# A nanobody against a DUF6630 domain-containing protein from Nocardia

Target, DUF6630 domain-containing protein (the sequence may be one domain of it): MAIGELQRAALFEIVELWSPFVDESRSDLAAVLDDDDDQGPEGVLVDSLRGYCLTYCDWKSDPPEIRSYLERLPLCPPELTWEWYDWNDQGRWDPDDLRKFLWPLADRCLTLGVAVVGVYVDGDGFTLGFIGVDKLDRLLKLAATAEAKIYVHRTGAPLP

Starting nanobody, the first working design: QVQLVESGGGSVQAGGSLRLSCAASGRTSSIEQYAWFRQAPGKERENVAVIILIIDLTYYAESVKGRFTISRDNAKNTVYLQMNSLKPEDTAVYYCAALEEIIVGGVRPSDYDYWGQGTQVTVSS

Every structure and every outcome below is a computer prediction, and no assay has tested any of them. Residues are numbered sequentially along each chain.

## S30G and I102M

What happens when one loop loses a side chain and another gets a more flexible one? In CDR1, the binder's S30 packs against the target's G156. In CDR3, I102 sits against L140 and V152 and also pairs with V152, backbone to backbone. This step makes S30G and I102M together.

The pair is expected to reduce affinity, so the working design stays as it was. G30 has no lasting contact with the target. M102 keeps the backbone pairing and V152, but trades L140 for T155. Methionine is more flexible than isoleucine, which may make it a poorer fit here, though the step cannot separate the two changes.

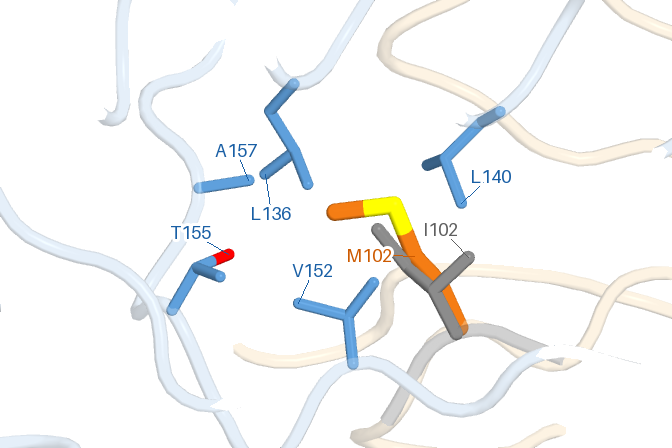
Close-up of I102M, with the old side chain in gray, the new one in orange and target residues L140, V152 and T155 among those in blue. The close-ups each come from a single predicted structure, whose polar contacts are dashed; a bond that most other predictions lack is treated as absent in the text.

## G105P and D113S

Can CDR3 accept a stiffer backbone and one less charge? G105 only grazes the target, near E42, E147, A148 and K149. D113, further along the loop, forms a salt bridge with the target's R99. The changes are G105P and D113S.

This step is predicted to be severely damaging, and neither change is kept. The model cannot place the altered residues reliably, so there are no new contacts to interpret. Serine carries no charge and cannot replace the salt bridge to R99, which may be part of the cost; the share due to proline remains unknown.

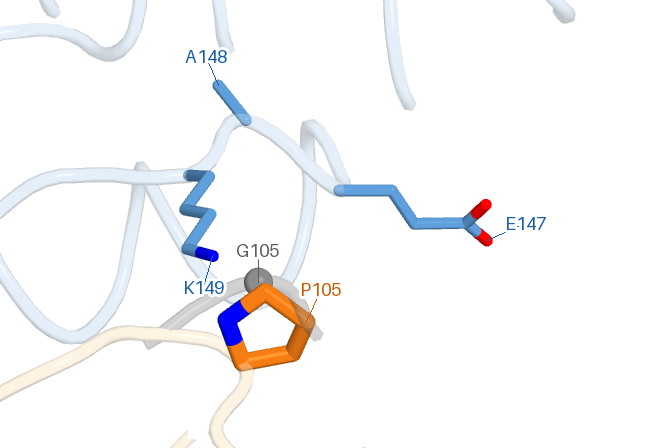
Close-up of G105P near target residues E147, A148 and K149.

## S29W

Does a large aromatic side chain find something to hold at the edge of CDR1? S29 lightly brushes the target's G156 and A157. S29W is the only change, so whatever follows belongs to it.

It is predicted to be tolerated, with binding about level with the working design, which is left unchanged. W29 settles into no lasting contact with the target. Size alone seems to bring little when the side chain has no steady partner.

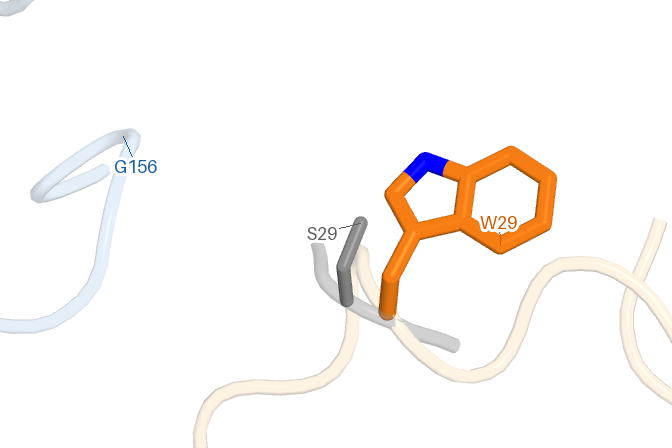
Close-up of S29W near target residue G156.

## V104I and D111A

How much depends on one extra carbon, and how much on one charge? V104, in the middle of CDR3, packs against the target's L140 and A143 and pairs with the backbone of I150. D111 forms a salt bridge with K149. Here V104I is joined by D111A.

The combination is much less likely to bind, by the model, and the working design does not change. The predicted placement is too uncertain to show what replaces the old contacts. Alanine has no charge to offer K149, a plausible reason for some of the loss, but V104I could contribute too.

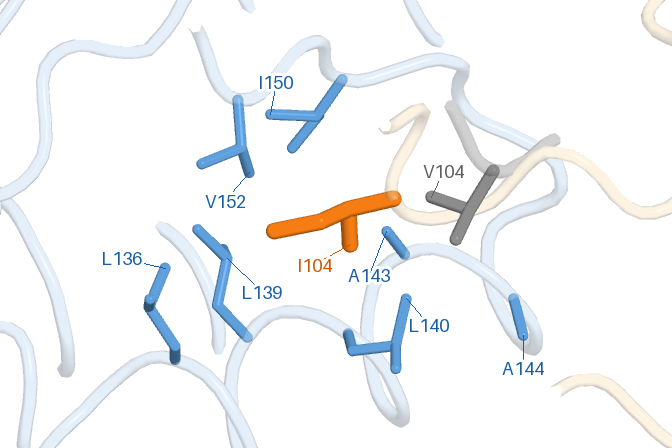
Close-up of V104I, with target residues L140, A143, A144 and I150 among those drawn.

## E100Y and R108S

What does CDR3 do with an aromatic ring in place of a charge, and a small polar group in place of another? E100 packs against the target's W103. R108 lies close to K149, positive beside positive. This step makes E100Y and R108S.

Together they are expected to enhance affinity, and both are carried forward. Y100 packs on W103 and L159, and its backbone hydrogen-bonds to R154. S108 merely skims K149. The aromatic ring probably suits the W103 surface better than a charged side chain does, although relief of the repulsion at 108 may also contribute.

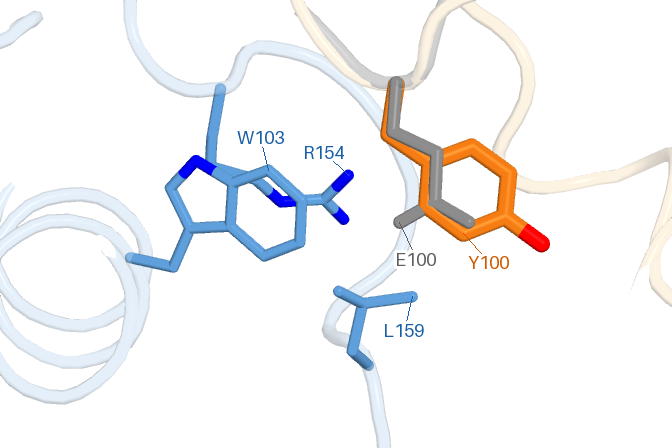
Close-up of E100Y near target residues W103, R154 and L159.

## I54L and D111R

Would a reshaped CDR2 side chain and a reversed CDR3 charge suit the same surface? In the working design, I54 packs against the target's T155, while D111 holds its salt bridge with K149. The changes are I54L and D111R.

The model expects this step to hurt badly, and neither change is adopted. L54 makes only slight contact with L136, and R111 just reaches Y151. Nearby, the binder's E32 gains a salt bridge with R154 but loses its contacts with T155. Arginine brings a positive charge toward the positive K149, a likely problem, though I54L may share the blame.

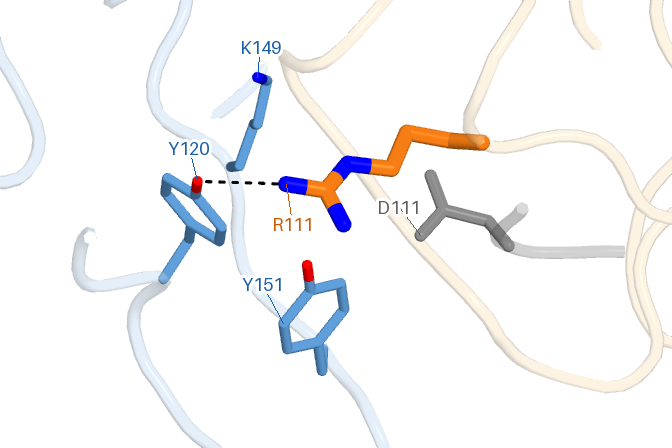
Close-up of D111R near target residues K149 and Y151, with Y120 also drawn.

## I54Y and I103V

What if position 54 becomes aromatic while a CDR3 side chain gets slightly smaller? I54 still packs against the target's T155, and I103 lies against K149 and Y151. This time the changes are I54Y and I103V.

This step is predicted to be advantageous, and both changes join the working design. Y54 now packs on L136 and L159, while V103 keeps the same two partners as isoleucine. The larger tyrosine probably covers more of the target's nonpolar surface, but the step does not show how much of the gain is due to each change.

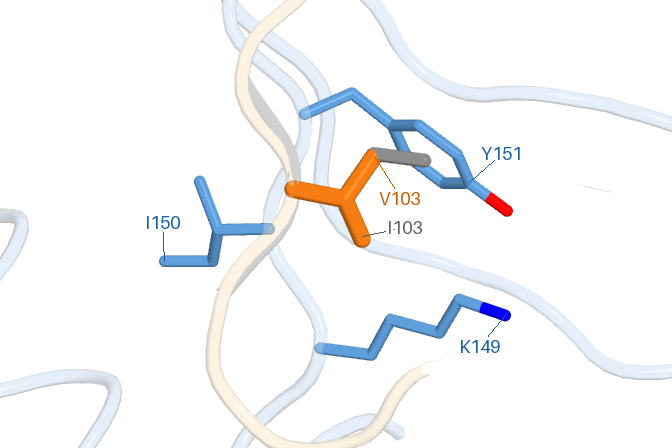
Close-up of I103V near target residues K149, I150 and Y151.

## E101F and D111E

Can an aromatic ring stand in for a well-connected acid? E101, in CDR3, forms a salt bridge with the target's R99, hydrogen-bonds to W103 and H153, and packs on both of those. D111 has its salt bridge with K149. The changes are E101F and D111E.

By the model, the result is far less likely to bind, and the working design stands. F101 packs on W103 and Y151, while E111 preserves the salt bridge to K149. Phenylalanine has no charge with which to pair with R99, so the missing acid at 101 is a reasonable suspect. Only a test of D111E by itself could sharpen that.

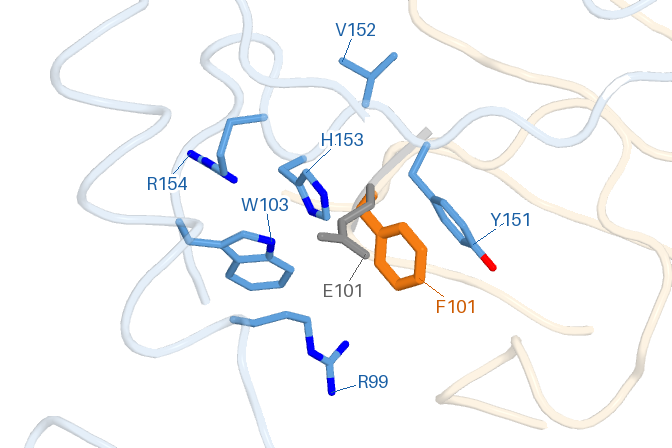
Close-up of E101F, with target residues R99, W103, Y151 and H153 among those drawn.

## I55V and S108E

Is there room to trim CDR2, and does K149 welcome another acid? I55 packs on the target's D137 and L140. S108 barely meets K149. This step pairs I55V with S108E.

The two are predicted to be tolerated together, neither helping nor hurting noticeably, so they are not carried forward. V55 keeps both of its partners, and E108 touches K149 as lightly as serine did. Valine is still nonpolar, which may be enough at 55, while an opposite charge at 108 brings no visible salt bridge.

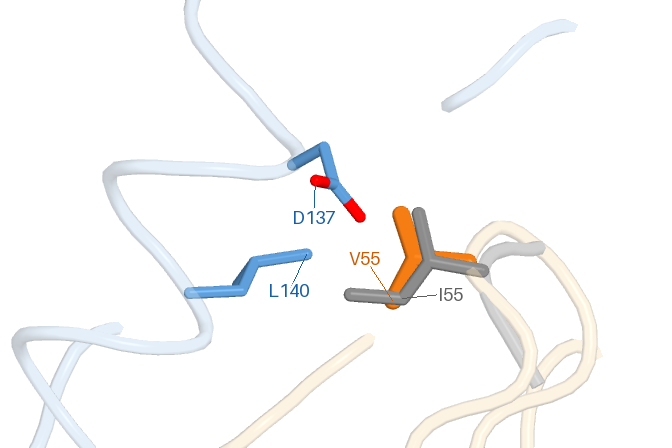
Close-up of I55V near target residues D137 and L140.

## D111E

How does the K149 salt bridge respond to a longer acid, with nothing else altered? D111 supplies the bridge in the working design, and D111E is the only change.

Predicted binding stays about the same, and aspartate is retained. E111 still bridges to K149, and the binder's V104 gains packing on A143 and A144. Keeping the negative charge seems to be what matters. This also sheds light on E101F with D111E: since D111E alone is tolerated, the large predicted loss there most likely involves E101F.

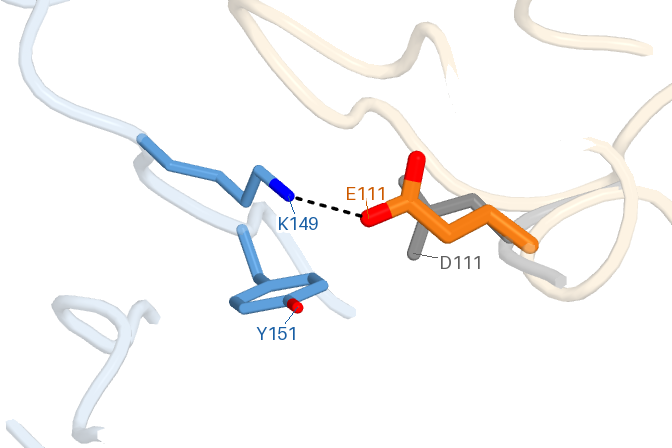
Close-up of D111E near target residues K149 and Y151.

## Y100S and D113E

What remains if the ring at 100 goes, while the acid at 113 merely grows longer? Y100 packs on the target's W103, and D113 forms a salt bridge with R99. The changes are Y100S and D113E.

A large loss of affinity is expected, and the working design is kept. S100 scarcely touches W103. E113 retains the bridge to R99, yet the neighboring E101 loses its own bridge to R99 and its hydrogen bonds to W103 and H153. Serine is too small to replace tyrosine's packing, a probable contributor, but D113E cannot be cleared.

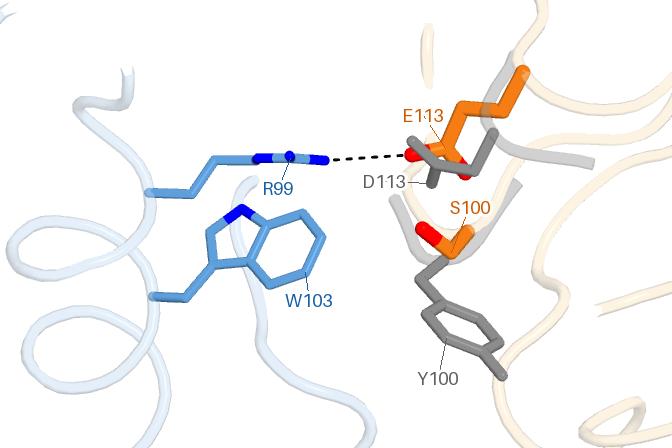
Close-up of Y100S and D113E near target residues R99 and W103.

## V107T

Can a residue that does not touch the target still matter? V107 lies in CDR3 without any lasting contact. V107T, a swap to a polar side chain of similar size, is made alone.

It is expected to help, and T107 enters the working design. The new residue has no steady contact either. Elsewhere, the side chain of the binder's R27 gains a hydrogen bond to the backbone of T155, and V104 packs on A143 and A144. Those V104 contacts also appeared with D111E, without a predicted gain, so they are a weak explanation. The contacts do not settle why this change helps.

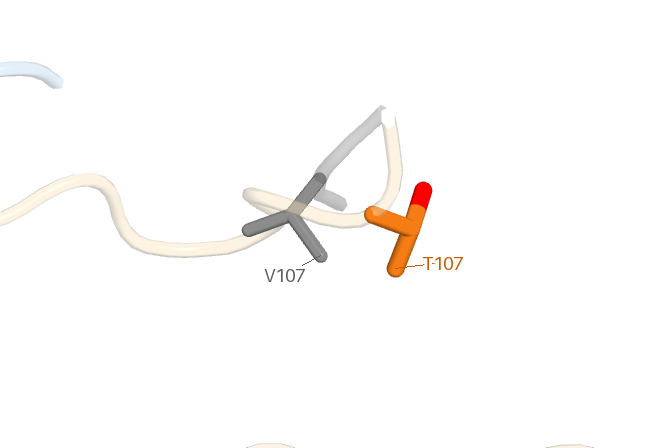
Close-up of V107T, with no target residue near enough to be drawn.

## L99E and D111S

What if a negative charge is added at one end of CDR3 and removed further along? L99 has no lasting contact with the target, while D111 bridges to K149. The changes are L99E and D111S.

This step is predicted to be strongly damaging, and the working design remains. E99 only just meets W103, and S111 has no steady contact. Uncharged serine cannot maintain the salt bridge with K149, which probably hurts, but the effect of L99E is not isolated.

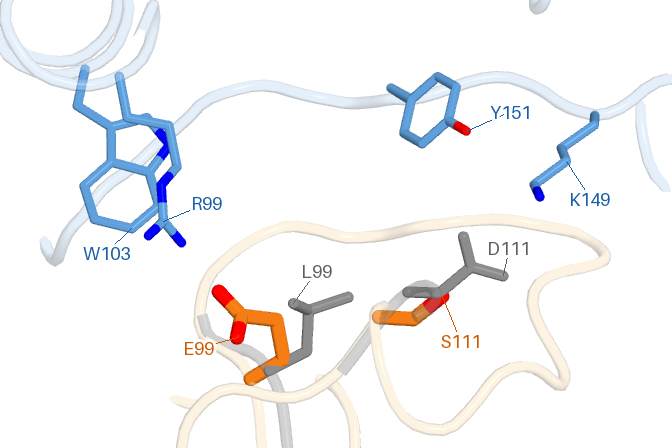
Close-up of D111S and L99E near target residues R99, W103, K149 and Y151.

## Y100W and V103M

If one aromatic residue works at 100, will a larger one do as well? In the working design, Y100 packs on the target's T155, and its backbone hydrogen-bonds to R154. V103 packs on K149 and Y151. This step combines Y100W with V103M.

The pair is less likely to bind, by the model, and is not adopted. Both new side chains keep the contacts of the old ones. The losses lie in CDR1, where R27 gives up its hydrogen bond to T155 and E32 its packing on L159. The greater bulk may disturb the surrounding fit, but the contacts do not say which change is responsible.

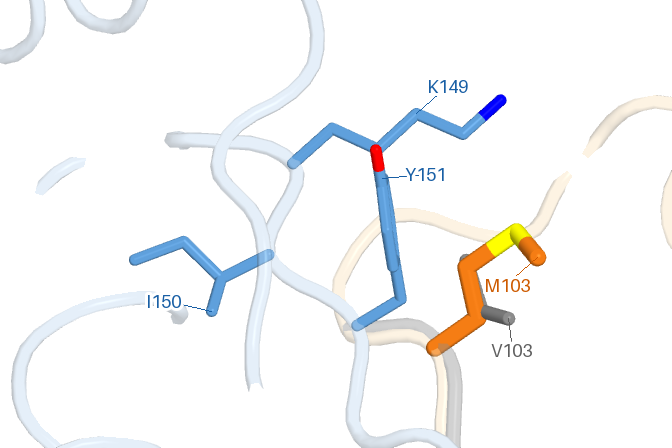
Close-up of V103M near target residues K149, I150 and Y151.

## I102V and D111A

Does a slightly shorter side chain at 102 suffice when the acid at 111 is also gone? I102 packs on the target's L140 and V152 and pairs with the backbone of V152. D111 bridges to K149. The changes are I102V and D111A.

The prediction is a severe loss, and neither change is kept. The model offers no reliable placement for the new residues. Loss of the charge facing K149 is again a likely factor, while the part played by I102V stays open.

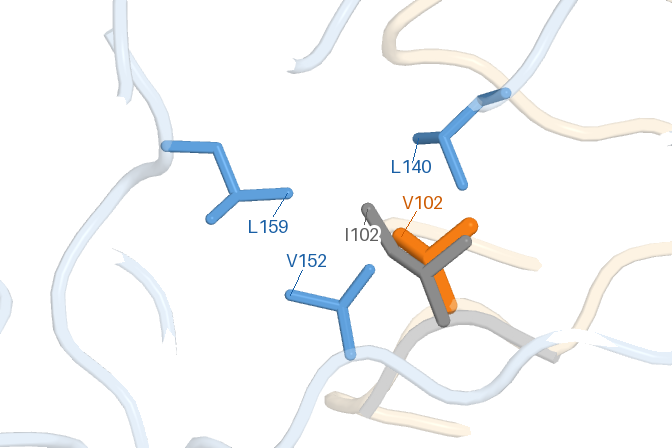
Close-up of I102V near target residues L140, V152 and L159.

## S30H and D113K

Could a larger CDR1 side chain make up for a reversed charge in CDR3? The backbone of S30 hydrogen-bonds to the target's R154, and D113 holds its salt bridge with R99. The changes are S30H and D113K.

Together they are expected to reduce affinity, so the working design is unchanged. H30 keeps the backbone bond and adds packing on P158. K113 packs on W103 but sits near R99 with the same charge, and R27 loses its bond to T155. Repulsion at R99 is a plausible cost that the new packing does not offset.

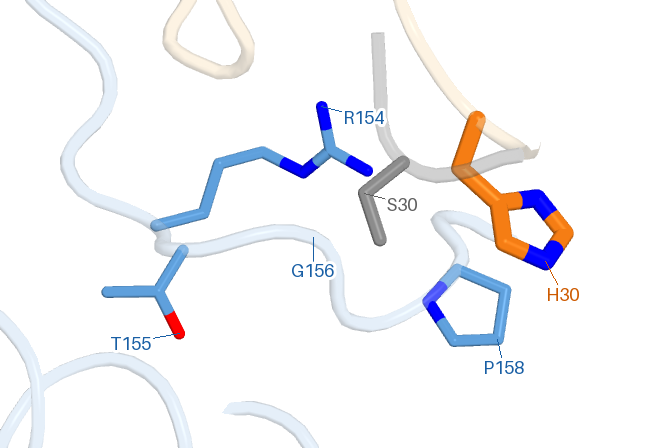
Close-up of S30H near target residues R154, T155, G156 and P158.

## The final design

The working design now stands as the best of the run, carrying I54Y, E100Y, I103V, V107T and R108S. It is predicted to bind far better than the starting nanobody.

Final nanobody: QVQLVESGGGSVQAGGSLRLSCAASGRTSSIEQYAWFRQAPGKERENVAVIILYIDLTYYAESVKGRFTISRDNAKNTVYLQMNSLKPEDTAVYYCAALYEIVVGGTSPSDYDYWGQGTQVTVSS

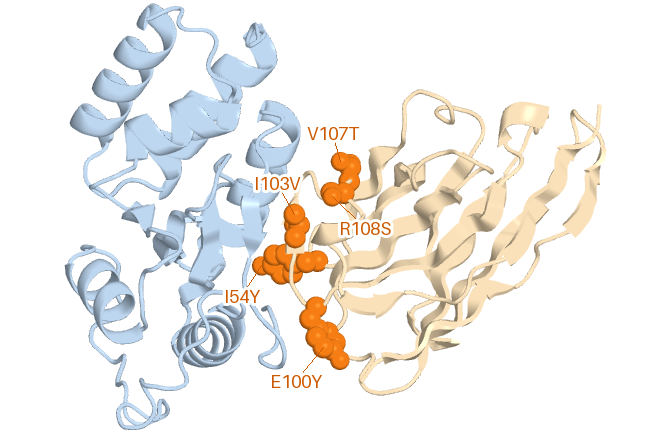
The whole final complex, with the target in pale blue, the binder in pale orange and the side chains that differ from the start as orange spheres.

## What this target wants from a binder

Which positions carry the predicted interface? CDR3 does most of the work, and its acids come first. The predictions favor a negative charge at 111 facing the target's K149: glutamate is tolerated there, while every step that removes the charge is far worse, though always alongside another change. E101 is best kept for R99, W103 and H153. Aspartate is the safest choice at 113, facing R99, although its replacements were never tested alone.

Between these acids, the strand-like stretch from 102 to 104 favors nonpolar side chains of modest size: isoleucine at 102, and valine at 103 and 104. The evidence against the alternatives comes from paired changes. At 100, tyrosine is favored over glutamate, serine and tryptophan, with the same caution.

CDR2 favors tyrosine at 54, near L136 and L159, and a nonpolar residue at 55, where valine seems acceptable. In CDR1, serine at 30 is the safer choice, while bulk at 29 adds nothing. Threonine at 107 helps for reasons the contacts leave open.

What should be avoided? The predictions advise against positive charge near K149 and R99, against losing the acids that face them, and against assuming that a larger side chain or an extra contact means tighter binding.